Q: What is the target?

A: It is a DUF1795 domain-containing protein from Cyanobacteriota. The site spans several strands and their neighbouring loops.

Q: Here is the target sequence: MAYWSKFTYEKSTYIIDLDTISAFSSELGNKRITFWLPNSSQPIILNPQGNQEAYKQVLDYLKKTIDRNSKGSWIKINYDRKEFAIDLSRISFFACEQNGRLISFCLPDSATNIILMREGNSDDYQKILDYIKNTTGHSLL

And here is the starting design, a helical minibinder of 65 residues: GPEEQKRYDELMDEAVDAIVKYKKSDDPKERRRWKASTKFALELMQAGPAKAVELKEEWLKEFNQ

Backbone model:
Amino acid sequence: MAYWSKFTYEKSTYIIDLDTISAFSSELGNKRITFWLPNSSQPIILNPQGNQEAYKQVLDYLKKTIDRNSKGSWIKINYDRKEFAIDLSRISFFACEQNGRLISFCLPDSATNIILMREGNSDDYQKILDYIKNTTGHSLL
Amino acid sequence: GPEEQKRYDELMDEAVDAIVKYKKSDDPKERRRWKASTKFALELMQAGPAKAVELKEEWLKEFNQ
């Protein structure tokens, strides 16, 4: 139903339904976790040492939700030197260009645009194509 | 027209080539080239062939910084 988490971050106490979050990212090498609140441009950036309470709760959520992937809509991709976990069911459109040489979509809460190339990211590229076909009945290509 | 579409296709290929070329670089200049080229490709897709030449000028300024 919902996954309520409570923690202090900076000067505020948050109660967040993590099931409403569409994407999480982490930087390779420093393990910070970033996510965006619905309808907000402000990211929450959790450091393992400086935000231990929140970090542990979010990490536990990611393990429970993404490892299970019971909806089948979560994907992990590498983009812009970050690892993203994205709930594809929250993406409103996918586009392609150059006969499928690239595909693109926008994360709804962060205004981040993701471009995946057939070259260099072929596994992630193919996972998204498969998701679209299986979910919508349409081929993007 | 057909000449506009041809220019658009060529510019999109240039943008995509740059995105692929610089995707894995750790060099700050090449990271900026990747970001500029990603932005250019998105702008081309949104604006279409008629605006492609105008968008190229902005791309090259950012790319060559």

What lines the site?

A: The target's strands supply Y79, L102, N113, I115 and M117, while its loops carry charged residues such as D80, R81, E97 and R101. All structures and outcomes here are computed predictions, untested by experiment. Each trial is compared with the reference, the best design so far.

Q: Trial 1 is S25K, at a binder loop serine that grazes target R81. Does binding rise?

A: No, predicted binding stays flat, so the starting design remains the reference. The lysine finds no lasting partner.

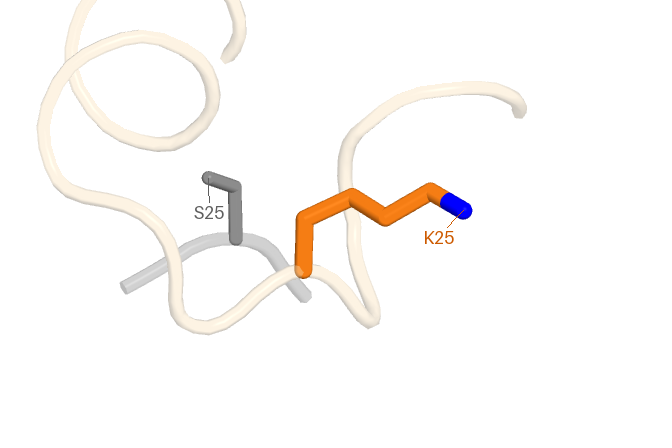
Close-up of S25K, with the old side chain gray and the new one orange; target residues, blue when drawn, are too distant here. The close-ups each come from a single predicted structure, whose polar contacts are dashed; the text follows the consensus of the predictions, so the two can differ.

Q: Trial 2 is A41T, in binder helix 2, where the alanine brushes target I115. Does it strengthen the hold?

A: No, modelled binding stays roughly where it was, and the swap is dropped. Threonine rests against I115, apparently adding little.

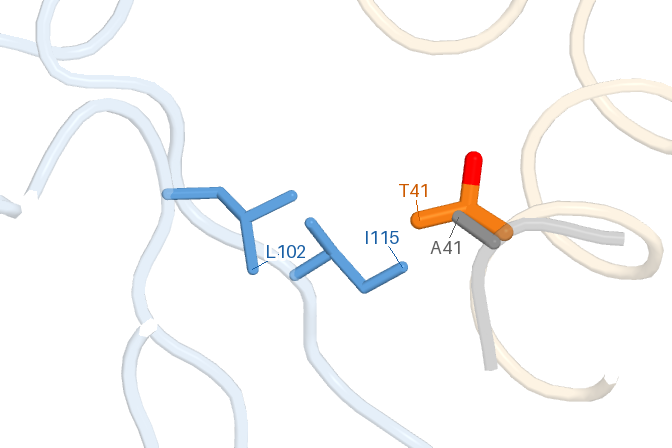
A41T with target L102 and I115.

Q: Trial 3 pairs D13Q with R31K. Binder D13 forms a salt bridge with target R101, while binder R31 bridges to target D80 and lies against R81. Tell me whether binding is affected.

A: It doesn't appear to be in the predictions, so the reference stands. Both bridges go, but K31 still lies against R81, which gains a hydrogen bond to the binder's S25 backbone. That may offset the losses.

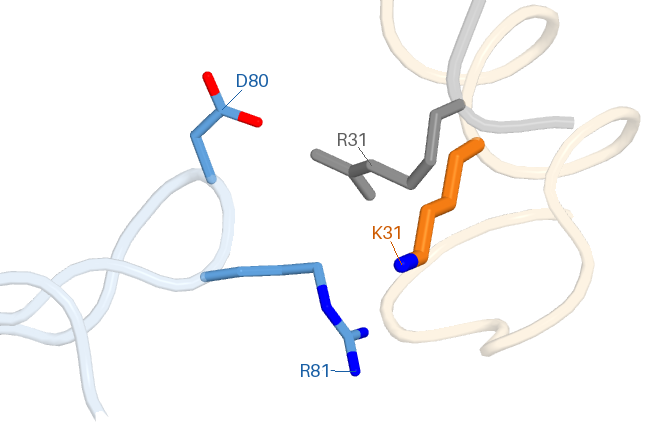
R31K with target D80 and R81.

Q: Trial 4 is K23S, at a binder loop lysine that hydrogen-bonds to target N121. Does binding rise?

A: Yes, it is predicted to rise, and K23S enters the reference. Serine makes no steady target contact, so the contacts don't explain the gain.

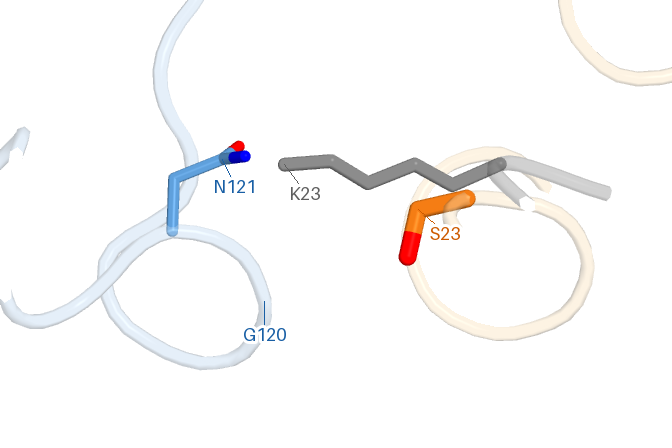
K23S with target G120 and N121.

Q: Trial 5 is I19A, in helix 1, where the isoleucine sits against target M117. Does it strengthen the hold?

A: Yes, it strengthens computed binding and is kept. Alanine only skims M117. A smaller side chain may let the helix settle more comfortably over that strand.

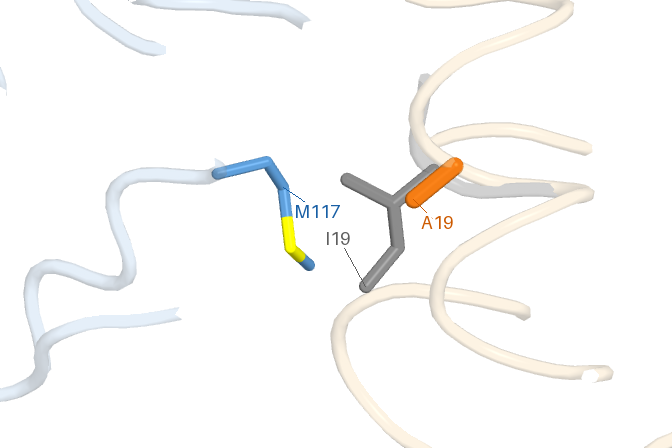
I19A with target M117.

Q: Trial 6 is A15M, at a helix 1 alanine with no stable target contact. Tell me whether that affects binding.

A: It seems to: predicted binding weakens, so the reference stands. Methionine also finds no target partner, and binder T38 loses its packing against target I115. The added bulk may shift the helices in this design.

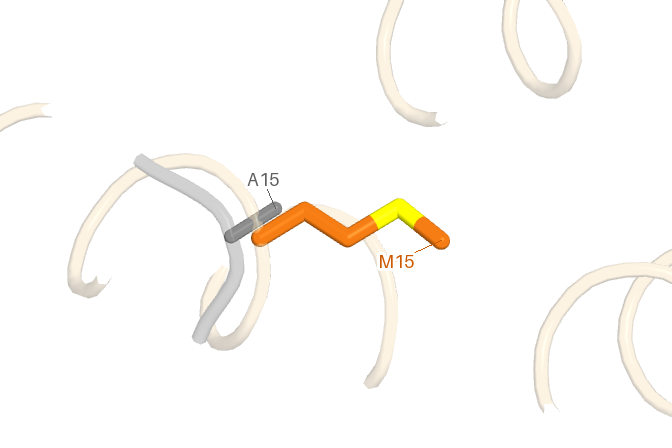
Close-up of A15M on the binder.

Q: Trial 7 is W34H. This helix 2 tryptophan lies against target Y79 and D80. Does binding rise?

A: No, it falls sharply in the model, and W34 stays. Histidine holds neither contact, and binder R31 loses its bridge to D80. The smaller, more polar ring probably cannot cover the same surface.

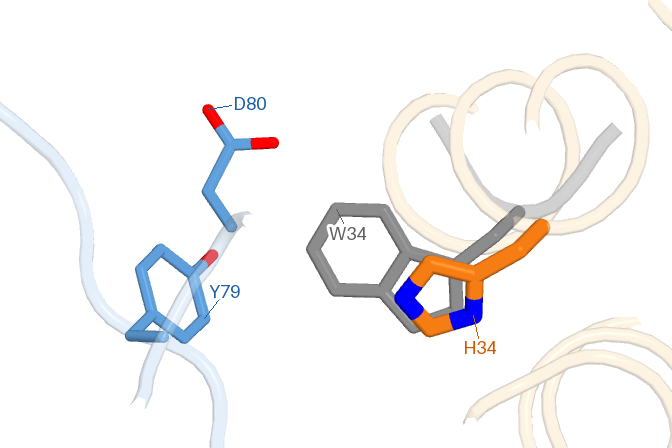
W34H with target Y79 and D80.

Q: Trial 8 is R31E, reversing the helix 2 charge that pairs with target D80 beside R81. Does it strengthen the hold?

A: No, predicted binding gets weaker, and R31 stays. Glutamate gains a salt bridge to R81 but puts a negative charge near D80, which may cost more than the new bridge returns.

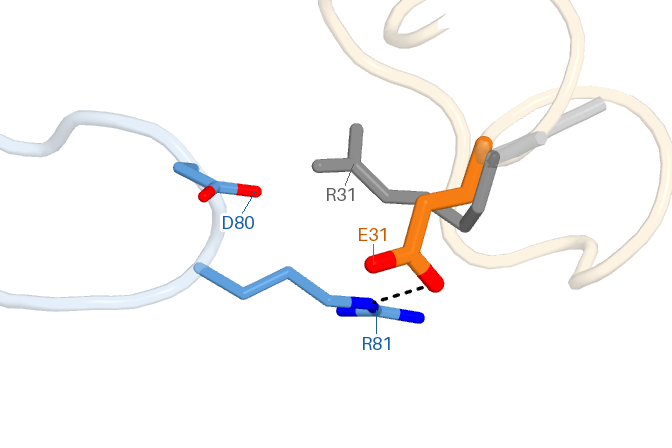
R31E with target D80 and R81.

Q: Trial 9 is Y8E, at a helix 1 tyrosine that hydrogen-bonds to target E97. Tell me whether binding changes.

A: It seems to: modelled binding weakens, so Y8 stays. Glutamate makes no lasting contact, probably because it is shorter and, when charged, cannot donate that hydrogen bond.

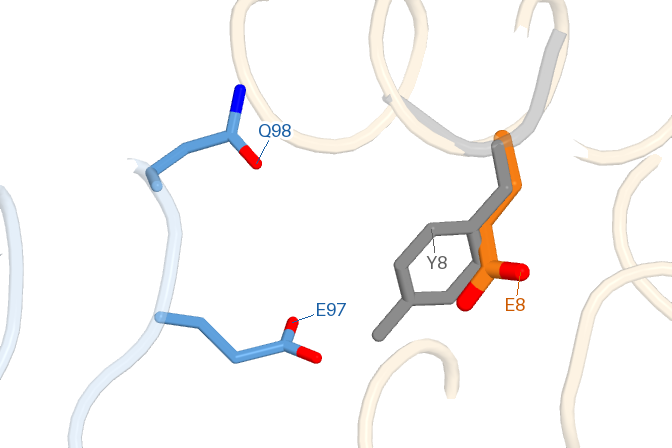
Y8E with target E97 and Q98.

Q: Trial 10 combines D17R and E58Q. Binder D17, in helix 1, bridges to target R101, while binder E58, in helix 3, has no steady target contact. Does binding rise?

A: Yes, predicted binding rises greatly, and both swaps are kept. Neither new residue engages the target. R101 loses its packing with binder V16 and gains a bridge to binder D9, which also comes near the like-charged target E97. This rearrangement may help, but neither swap can be credited alone.

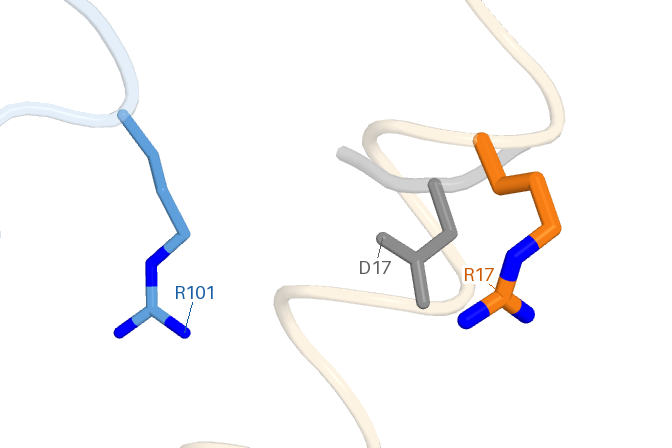
D17R with target R101.

Q: Trial 11 combines A15M with F40L, in helix 2. Neither old residue has a regular target partner. Does the pair strengthen the hold?

A: Yes, it strengthens computed binding, and both join the reference. The new side chains also lack target partners, but binder A19 and T38 now press against target M117, perhaps through repacking within the binder. A15M alone is unfavorable in trial 6, but the reference has changed since, so F40L need not be the whole difference.

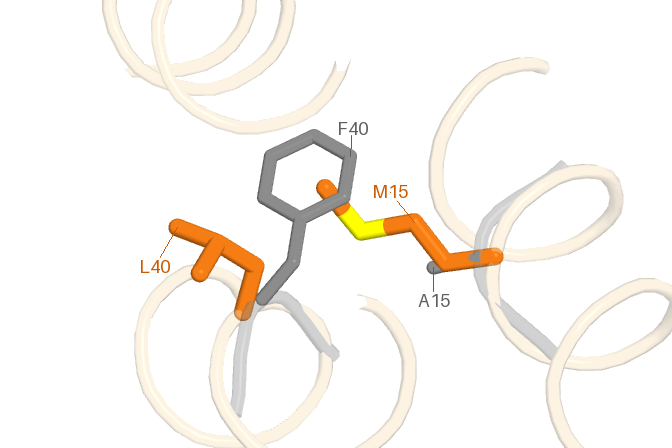
Close-up of A15M and F40L on the binder.

Q: Trial 12 is M12A, at a helix 1 methionine now resting on target E97 and R101. Tell me whether that affects binding.

A: It seems to: predicted binding weakens greatly, and M12 stays. Alanine scarcely reaches R101, and binder Y8 loses its contacts with target E97 and Q98, although binder V20 gains packing on target E119. Methionine probably both fills space and helps position Y8.

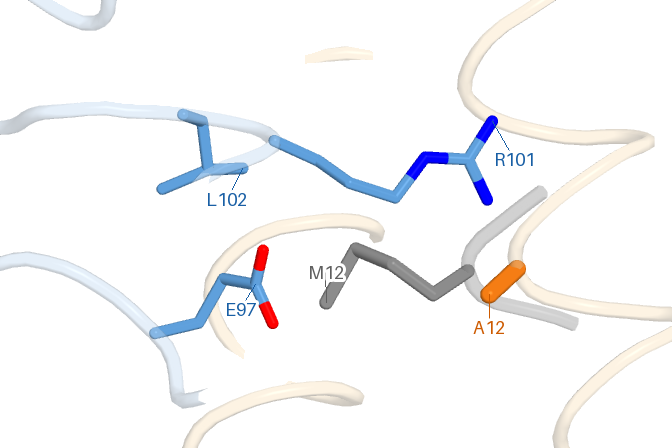
M12A with target E97, R101 and L102.

Q: Trial 13 is V16T. In the current reference, this helix 1 valine touches target R101 and M117. Does binding rise?

A: No, it stays flat in the model, and V16 remains. Threonine keeps only the M117 contact, while binder V20 picks up target E119. Its valine-like shape may be enough here.

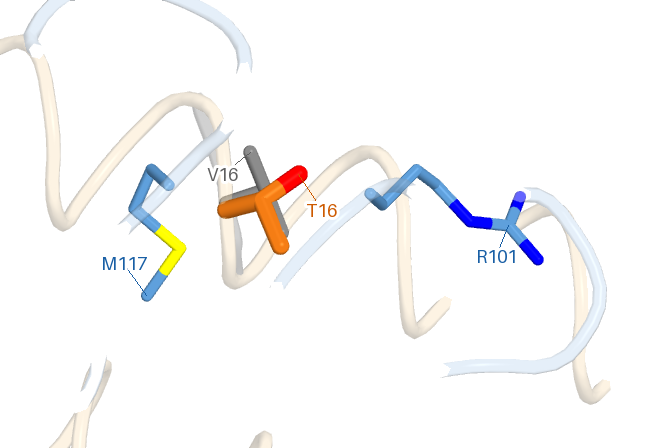
V16T with target R101 and M117.

Q: Trial 14 pairs V20Y with L42T. The valine, in helix 1, meets target M117 and G120; the leucine, in helix 2, meets target N113 and I115. Do they strengthen the hold?

A: No, predicted binding gets much weaker, and both are dropped. Y20 keeps G120 but loses M117, as does binder A19, and T42 only grazes target S104 and I115. Poorer hydrophobic coverage of the strands is a likely cause, though either swap could be responsible.

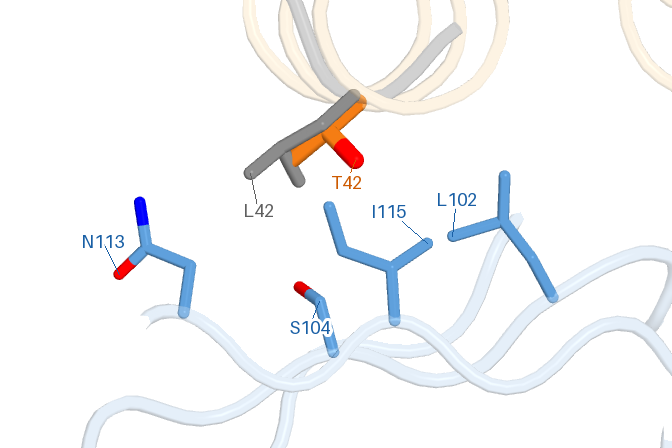
L42T with target L102, S104, N113 and I115.

Q: Trial 15 is R31Y, replacing the arginine that bridges to target D80 and leans on R81. Tell me whether binding changes.

A: It seems to: computed binding weakens greatly, so R31 stays. Tyrosine hydrogen-bonds to D80 and still leans on R81, but binder Y8 loses target Q98 and binder D9 loses target N99. Since lysine is tolerated in trial 3 and glutamate is not in trial 8, a flexible, positive side chain may be what suits this spot.

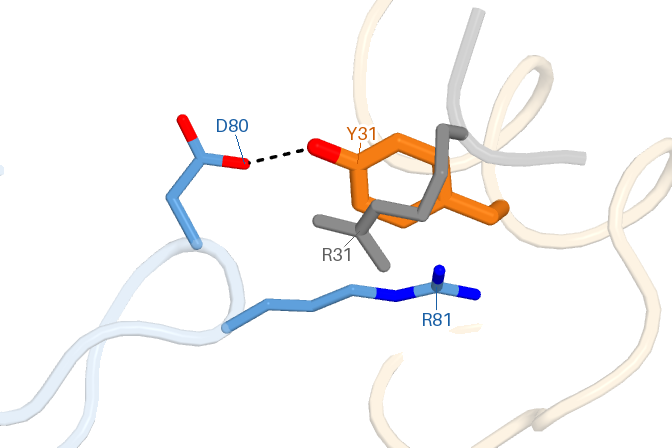
R31Y with target D80 and R81.

Q: Trial 16 is D13Q alone, at the helix 1 aspartate paired with target R101. Does binding rise?

A: No, predicted binding stays flat, and the reference keeps D13. Glutamine has no steady partner, while binder V20 gains target E119. The bridge may be dispensable because binder D9 also pairs with R101.

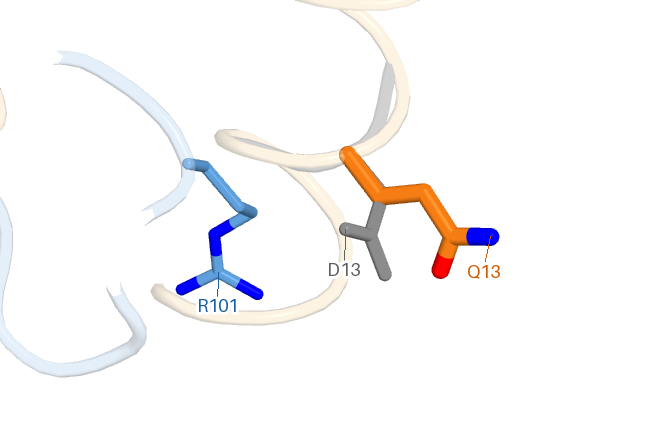
D13Q with target R101.

Q: Trial 17 combines A19L and T38L. Both old residues touch target M117, and the helix 2 threonine also touches target I115. Does the pair strengthen the hold?

A: No, modelled binding gets far weaker, and neither is kept. L19 still meets M117, but L38 retains only I115. Binder Y8 and D9 lose target Q98 and N99, respectively. Extra bulk may push the binder out of position, though the swaps' effects cannot be separated.

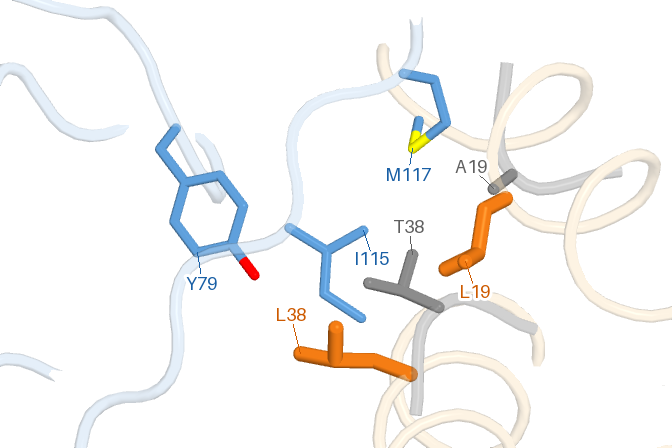
T38L and A19L with target Y79, I115 and M117.

Q: Trial 18 is M12W, at the methionine lying against target E97 and R101. Tell me whether that affects binding.

A: It seems to: predicted binding weakens sharply, and M12 stays. Tryptophan keeps both contacts and adds target L102, yet binder Y8 loses target E97 and Q98. Alanine causes the same loss, suggesting that fit matters more here than size alone.

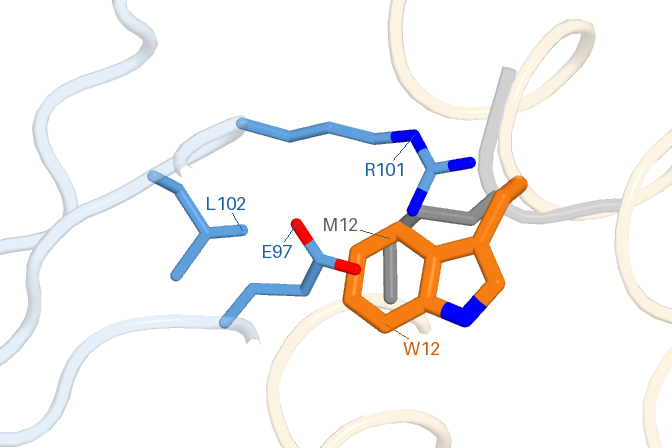
M12W with target E97, R101 and L102.

Q: Which design comes out best overall?

A: The reference from trial 11, carrying A15M, D17R, I19A, K23S, F40L and E58Q. It is predicted to bind far better than the start, with a confidently modelled interface.

Its sequence is: GPEEQKRYDELMDEMVRAAVKYSKSDDPKERRRWKASTKLALELMQAGPAKAVELKEQWLKEFNQ

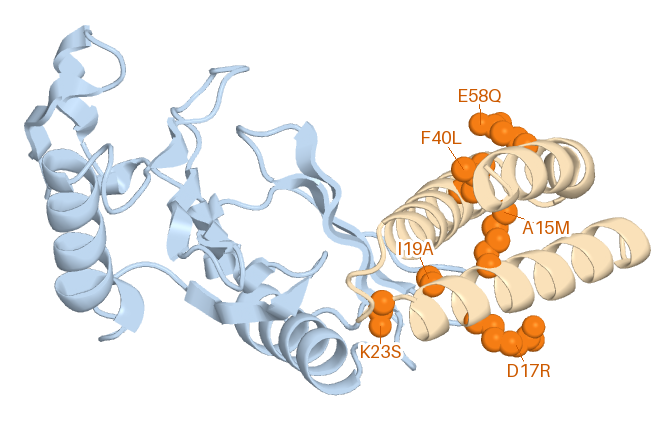
The whole final complex, with the target pale blue, the binder pale orange and side chains that differ from the start as orange spheres.

Q: What does this target want from a binder?

A: The predictions favor a largely hydrophobic centre with modest side chains. Binder V16, A19, V20, T38 and L42 cover target M117 and I115, while binder M45 reaches target L102. Alanine is preferred to isoleucine at 19, and threonine is tolerated at 16.

On one flank, they favor a broad aromatic ring at binder 34 against target Y79 and D80, and a positive side chain at binder 31. On the other, they favor a hydrogen-bonding tyrosine at binder 8 and a flexible methionine at 12, both against target E97. Target R101 pairs with binder D9 and D13, though the D13 bridge looks optional.

They disfavor glutamate at binder 8 or 31, tyrosine at 31, histidine at 34, and a much smaller or larger residue at 12. The pairs V20Y with L42T and A19L with T38L also fare poorly. A new contact is no guarantee of better predicted binding, especially when existing ones are lost.